A tryptophan, the only one in the site, lay among helices, strands and loops on the surface of the target, a Cof-like hydrolase from Bacillota. The binder was a nanobody, numbered here sequentially rather than by an antibody scheme. All structures and binding outcomes were computed predictions, and none was measured.

Target sequence: MILENGTYVEDHDHVIMHQAMPLEEVKKVVHWCQERNLAFYLETNSGVYCNDQMIKDGPAVMIKYGQGKGADLSNATEKAKSFIDSFTLIHGDEFYREDVNKIDFIIRDDQDHLDAITAFPHLAHNTWGDKGDLALFSDLGPTGINKKTCH

Starting nanobody: QVQLQESGGGTVQPGGSLKLSCSAAPERTFFLAAMGWFRQAPGQEREFVAGIRLFSGLPYYADSVKGRFTISRDNAMNAVYLQMNSVKAEDTAVYYCAAREGVGGILSEGDYDYWGQGTQVTVSS

Predicted complex (target, then binder):
Amino acid sequence: MILENGTYVEDHDHVIMHQAMPLEEVKKVVHWCQERNLAFYLETNSGVYCNDQMIKDGPAVMIKYGQGKGADLSNATEKAKSFIDSFTLIHGDEFYREDVNKIDFIIRDDQDHLDAITAFPHLAHNTWGDKGDLALFSDLGPTGINKKTCH
Amino acid sequence: QVQLQESGGGTVQPGGSLKLSCSAAPERTFFLAAMGWFRQAPGQEREFVAGIRLFSGLPYYADSVKGRFTISRDNAMNAVYLQMNSVKAEDTAVYYCAAREGVGGILSEGDYDYWGQGTQVTVSS
Repeated sequence: MILENGTYVEDHDHVIMHQAMPLEEVKKVVHWCQERNLAFYLETNSGVYCNDQMIKDGPAVMIKYGQGKGADLSNATEKAKSFIDSFTLIHGDEFYREDVNKIDFIIRDDQDHLDAITAFPHLAHNTWGDKGDLALFSDLGPTGINKKTCH
Repeated sequence: QVQLQESGGGTVQPGGSLKLSCSAAPERTFFLAAMGWFRQAPGQEREFVAGIRLFSGLPYYADSVKGRFTISRDNAMNAVYLQMNSVKAEDTAVYYCAAREGVGGILSEGDYDYWGQGTQVTVSS
């Protein structure tokens, strides 16, 4: 474990480029996603936690992501399922964590991303997974640490 | 099966800089969740140097490289880089790139599924 004492955690092992989302914001975003039946996951210091819809929708979307990257898809169904199954499925108030760095959700089209911006104009927003308005994922994180991951 | 290729190793003077690169075969990289660097000096166990979560870009570092090394990624190619600054004699080792499918730990050798062949870094006057 690289979390030793405050000095190491603060200066070196604690990633300067990420900060936790305030718990109130996590709750609001999770509620927003659940109301819309969106597949989402939380990126945290301890792992990646997802809802039921991610288990259901995620594998097909990962296959599309791989196609956009020119990946060898000869065993893509197995790989996509295994990737999503590595997420930890949680429910209810288990989502209300204080170590959330980003929340990612599967978008059906660019409007889902624009709706998220409208709902949370104070958060940092990006899309990834394909080009422009064909992106497959939207993510939300704290402002001031905003790193484009695709297109 | 993911194939990793390291490059950039060589000889560098103490206090100098060197940049290592690692690329994964593009057609398999969308299932990778993390990549990292480990190193092994003669007679020593392989030790974690730095790692990065590929989707978020969150980097992690061993205490011994604090403030001197920077890990980064190239979104277009599923490649990672290790910028080594202010190098010391103790940094002399074979450096291995590693990658893992799925999410999970990134700090231990056993967390990774795929390994490169290694590239030698030698810090000498």

Initially, binder Phe55 in CDR2 rested against that tryptophan, target Trp128. CDR1 lay along the target's helices, while CDR3 supplied a salt bridge and a hydrophobic contact. Each candidate was compared with the baseline, the best design up to that point.

The first candidate, p.Arg53Ser + p.Phe55Ser in CDR2, ranked far worse and yielded no reliable pose. Binder Arg53 had only grazed target Asn45, but Phe55 had nestled among target Tyr65, Phe83 and Trp128. A small polar serine probably could not fill that aromatic patch.

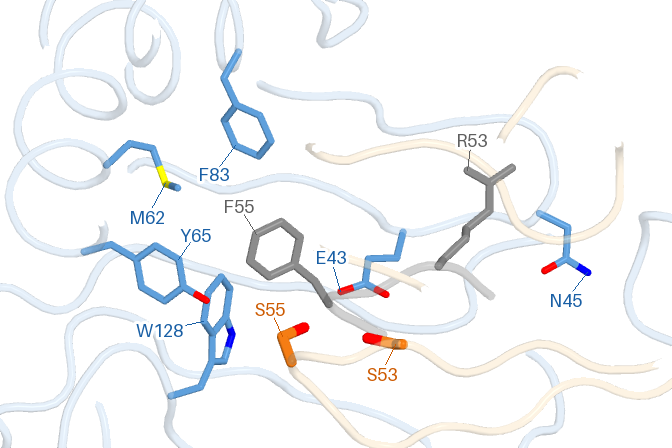
The p.Arg53Ser + p.Phe55Ser replacements near target Asn45, Tyr65, Phe83 and Trp128, with old side chains gray, new ones orange and target residues blue. Each close-up shows one of several predicted models, with close polar atoms joined by dashes; the text follows the consensus of the predictions, so the two can differ.

With p.Thr29Ser + p.Phe31Met + p.Gly102Asn, predicted affinity was higher. In a shifted pose, the flexible Met31 of CDR1 kept the phenylalanine's contacts with target Lys79 and Ala80 and also reached Met62 and Phe83. In CDR3, where glycine had offered little, Asn102 hydrogen-bonded to target Ser82 and the Phe83 backbone. Binder Ser29 merely brushed target Lys69. Packing and polar bonds may both have helped, and this became the baseline.

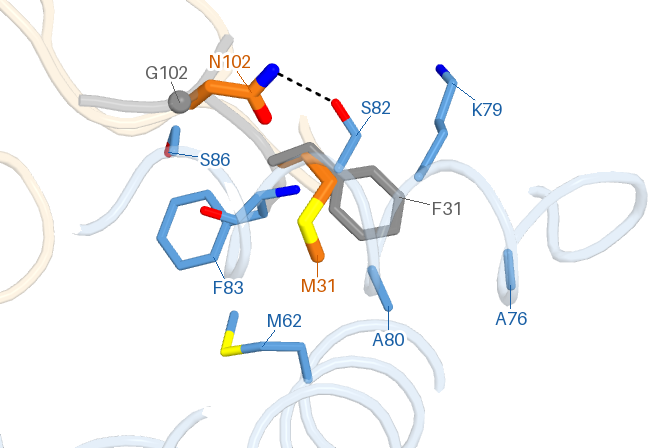
The p.Phe31Met + p.Gly102Asn replacements beside target Met62, Lys79, Ala80, Ser82 and Phe83.

Predicted affinity fell sharply with p.Leu58Trp + p.Pro59Thr + p.Gly104Arg, which could not be placed with confidence. In CDR2, Leu58 had touched target His18, Glu43 and Asn101, and Pro59 had met His18 through both packing and a backbone hydrogen bond. Binder Gly104 had lacked a steady partner. Losing proline's rigidity may have unsettled the loop, though no single cause was established.

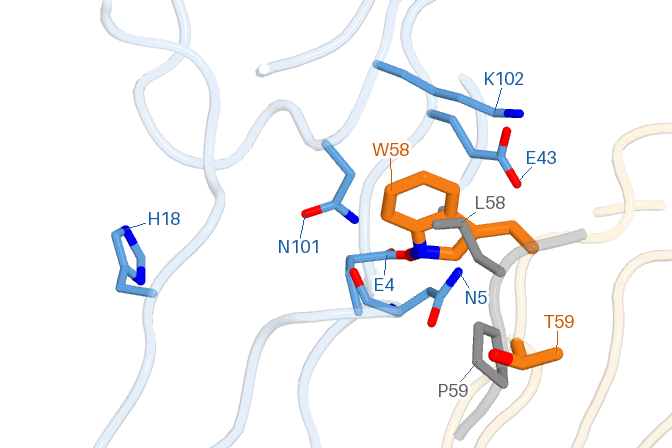
The p.Leu58Trp + p.Pro59Thr replacements near target His18, Glu43 and Asn101.

The candidate p.Ser29Thr + p.Arg100Thr + p.Gly104Arg ranked about level and was not kept. Binder Thr29 and Arg104 skimmed target Ala71 and Gly47, respectively, and position 100 stayed unengaged. As the pose moved, CDR1 gained packing while binder Phe55 left target Met62 and Tyr65, changes that perhaps cancelled out.

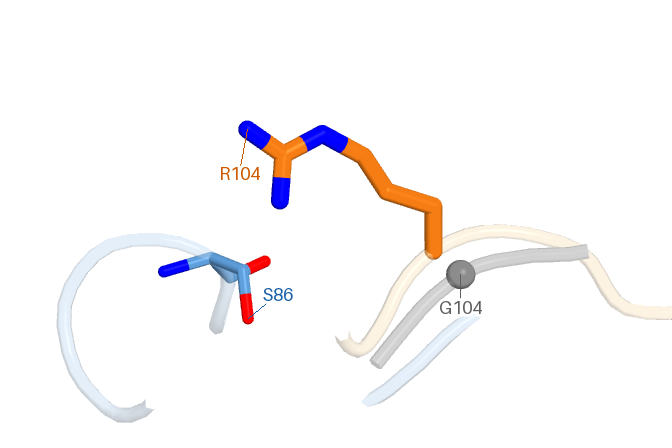
The p.Gly104Arg replacement near target Ser86.

Next, p.Phe30Leu + p.Leu107Arg ranked far worse, with no dependable pose. The Phe30 ring in CDR1 had spread across target Met62, Ile63, Gly66, Ala71, Ala76 and Lys79, a surface leucine might cover poorly. The replacement in CDR3 also put a charge where leucine had lightly met target Val15.

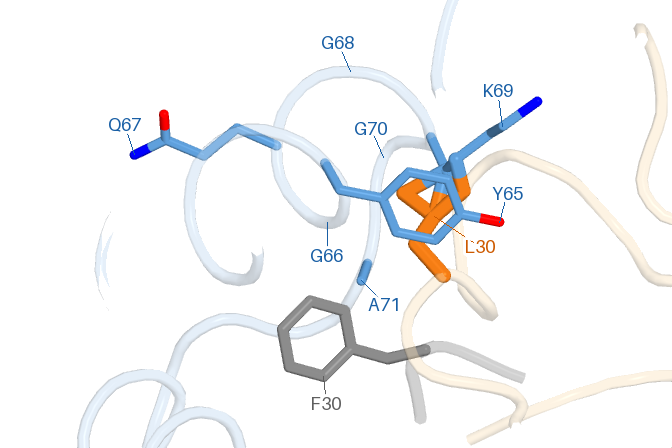
The p.Phe30Leu replacement near target Tyr65, Gly66 and Ala71.

For p.Leu58Trp + p.Glu101Asp + p.Ile106Trp, predicted affinity was much higher. The pose shifted, and binder Trp58 kept target His18 and Asn101 while exchanging Glu43 for Lys102 and Pro142. In CDR3, Asp101 preserved the salt bridge to target Lys79. Where isoleucine had found no partner, Trp106 packed against target Asn45 and hydrogen-bonded to its backbone. Tryptophan's broad ring and NH donor plausibly suited these polar surfaces. All three replacements entered the baseline, including one that had earlier fared poorly in different company.

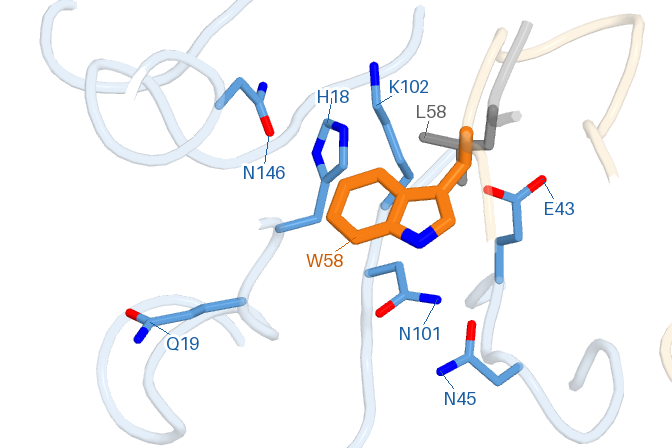
The p.Leu58Trp replacement among target His18, Asn101 and Lys102.

The combination p.Phe55Leu + p.Asp101Arg + p.Gly104Phe ranked far worse and gave no trustworthy pose. It removed the binder's ring from target Tyr65 and Trp128, set a positive charge where aspartate had paired with target Lys79, and added bulk near target Ser86. Any of these could have been costly.

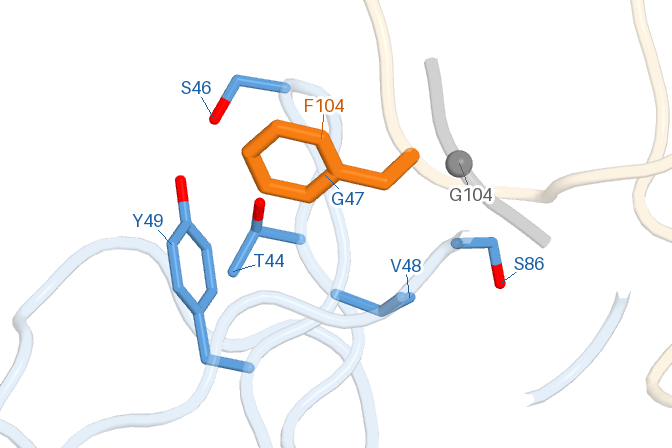
The p.Gly104Phe replacement, laid onto the earlier design's pose, near target Gly47, Val48 and Ser86.

A steep drop in predicted affinity followed p.Asp101Tyr + p.Gly105Ser in CDR3. Binder Tyr101 made only glancing contact with target Lys79 and Phe83, and the salt bridge disappeared. Unlike the glycine before it, Ser105 engaged target Ser46, including through a backbone hydrogen bond, but this apparently could not replace the charge pair.

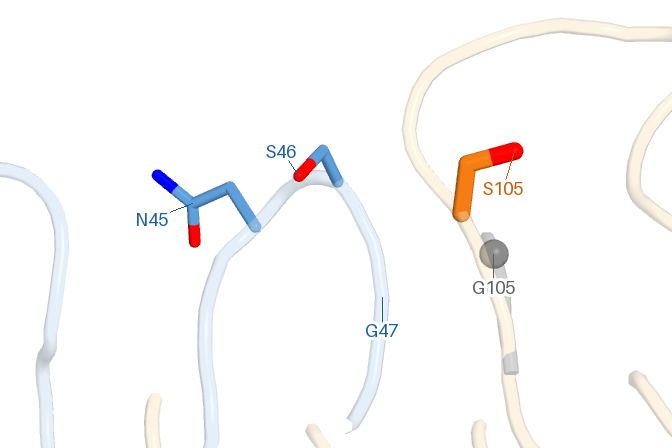
The p.Gly105Ser replacement beside target Asn45, Ser46 and Gly47.

With p.Phe30Asp + p.Gly105Thr, the design ranked worse. Binder Phe30 had leaned on target Lys79, but in the shifted pose Asp30 found no lasting partner, despite its complementary charge. Binder Thr105 only grazed target Ser46 and Gly47. Position 30 seemed to need nonpolar surface more than charge.

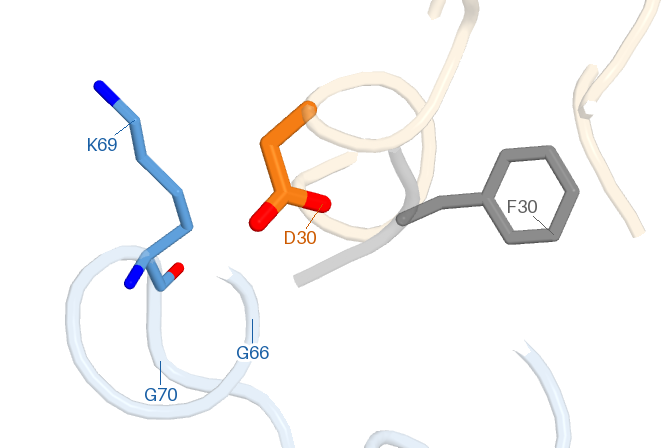
The p.Phe30Asp replacement, with the old binder laid onto the new pose, near target Gly66, Lys69 and Gly70.

The pair p.Ser29Thr + p.Gly104Arg ranked better and became the baseline. Binder Arg104 packed against target Ser86, which glycine had scarcely reached, while Thr29 lost a faint contact with target Lys69. Binder Phe30 gained target Ala76, and Met31 let go of Lys79. The long arginine side chain may have helped. Both replacements had earlier brought no gain on a different baseline and alongside p.Arg100Thr, so context evidently mattered.

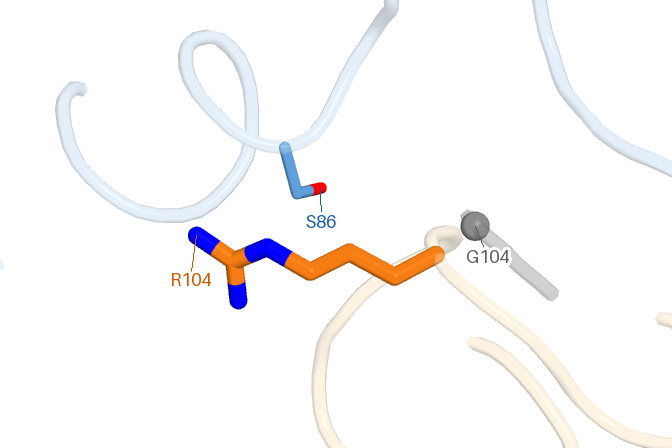
The p.Gly104Arg replacement next to target Ser86.

Predicted affinity was far lower for p.Met31Gly + p.Trp58Leu + p.Val103Pro, and its pose was uncertain. Binder Met31 and Trp58 both gave way to smaller residues. Val103 in CDR3 had fitted among target Val48, Phe83 and Phe87 and formed a backbone hydrogen bond to Ser86. Proline, lacking a backbone NH, could have disrupted that arrangement.

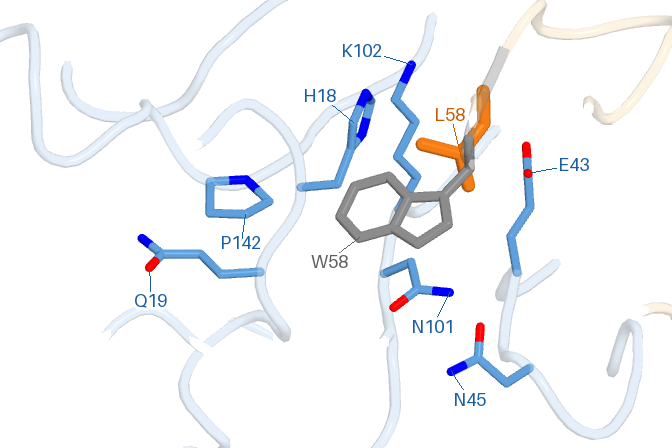
The p.Trp58Leu replacement near target His18, Asn101 and Lys102.

The candidate p.Ser56Phe + p.Val103Asn + p.Trp106Lys ranked far worse. In CDR2, Phe56 traded serine's hydrogen bond to target Glu43 for packing that extended to Tyr41 and Trp128. Binder Asn103 kept its backbone bond but brought a polar amide into hydrophobic surroundings. Lys106 touched target Ser46, abandoning the bond to Asn45. The pose shifted, and even a new salt bridge from binder Arg53 to target Glu43 seemingly could not offset the poorer chemical match.

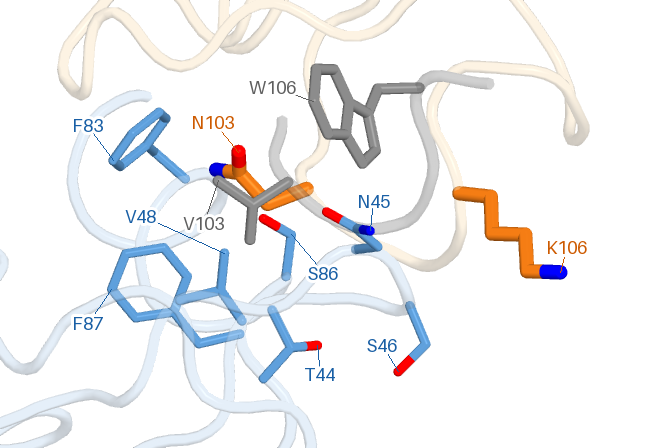
The p.Val103Asn + p.Trp106Lys replacements near target Asn45, Ser46, Val48, Phe83 and Phe87.

After p.Val103Lys + p.Leu107Asn in CDR3, predicted affinity was much lower and no convincing pose emerged. Binder Leu107 had hardly met target Asn45, so the likelier problem was a long, charged lysine in valine's hydrophobic niche.

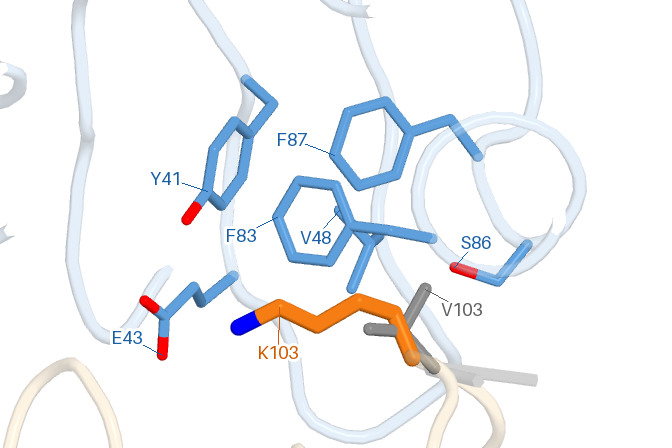
The p.Val103Lys replacement among target Val48, Phe83, Ser86 and Phe87.

The replacements p.Trp58Leu + p.Trp106Ile ranked far worse. In an altered pose, binder Leu58 held target Asn101 and Lys102 but swapped His18 for Glu43, and Ile106 lost the Asn45 bond without finding another partner. This supported the value of the tryptophans together, without separating them.

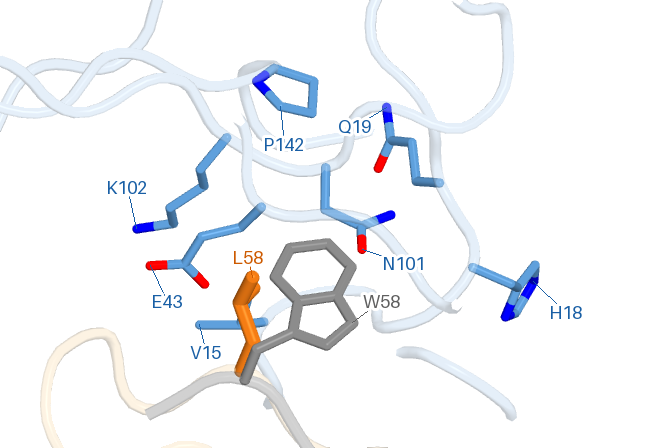
The p.Trp58Leu replacement beside target His18, Glu43, Asn101 and Lys102.

With p.Arg28Ser + p.Trp58Leu, predicted affinity dropped steeply. Arg28 in CDR1 had hydrogen-bonded to the target's Lys69 backbone and packed against Gly70, whereas the shorter serine reached neither. Binder Leu58 retained only target Asn101. Both losses probably counted, although binder Ser56 picked up target Lys102.

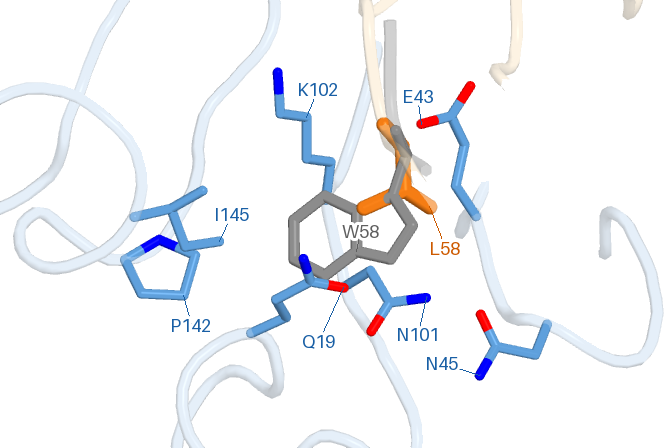
The p.Trp58Leu replacement near target Asn101, Lys102 and Pro142.

The best design overall was therefore the baseline established by p.Ser29Thr + p.Gly104Arg. It ranked far better than the start and had a confidently predicted interface. With position 29 back at threonine, it carried p.Phe31Met + p.Leu58Trp + p.Glu101Asp + p.Gly102Asn + p.Gly104Arg + p.Ile106Trp.

Final nanobody: QVQLQESGGGTVQPGGSLKLSCSAAPERTFMLAAMGWFRQAPGQEREFVAGIRLFSGWPYYADSVKGRFTISRDNAMNAVYLQMNSVKAEDTAVYYCAARDNVRGWLSEGDYDYWGQGTQVTVSS

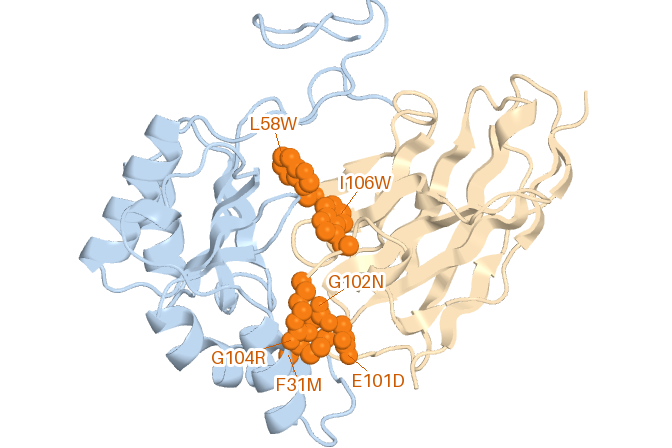
The whole final complex, with the target pale blue, the binder pale orange and side chains differing from the start as orange spheres.

Although replacements were never tested singly, the predictions favored a consistent pattern. Binder Phe30 and Met31 supplied nonpolar cover for the target's helices, Phe55 an aromatic partner for target Tyr65 and Trp128, and Val103 a compact hydrophobic fit against target Val48, Phe83 and Phe87. Tryptophan was favored at binder position 58, against target His18, Asn101 and Lys102, and at 106, bonded to the target's Asn45 backbone.

Around these, the predictions favored keeping binder Arg28, Ser56, Asn102 and Arg104 for polar bonds and edge packing. An acid at binder position 101 also seemed preferable, although its salt bridge to target Lys79 was not evident in the final model. The changes to avoid were shrinking the aromatic side chains, putting polar or charged groups at 30 or 103, and removing or reversing the charge at 101.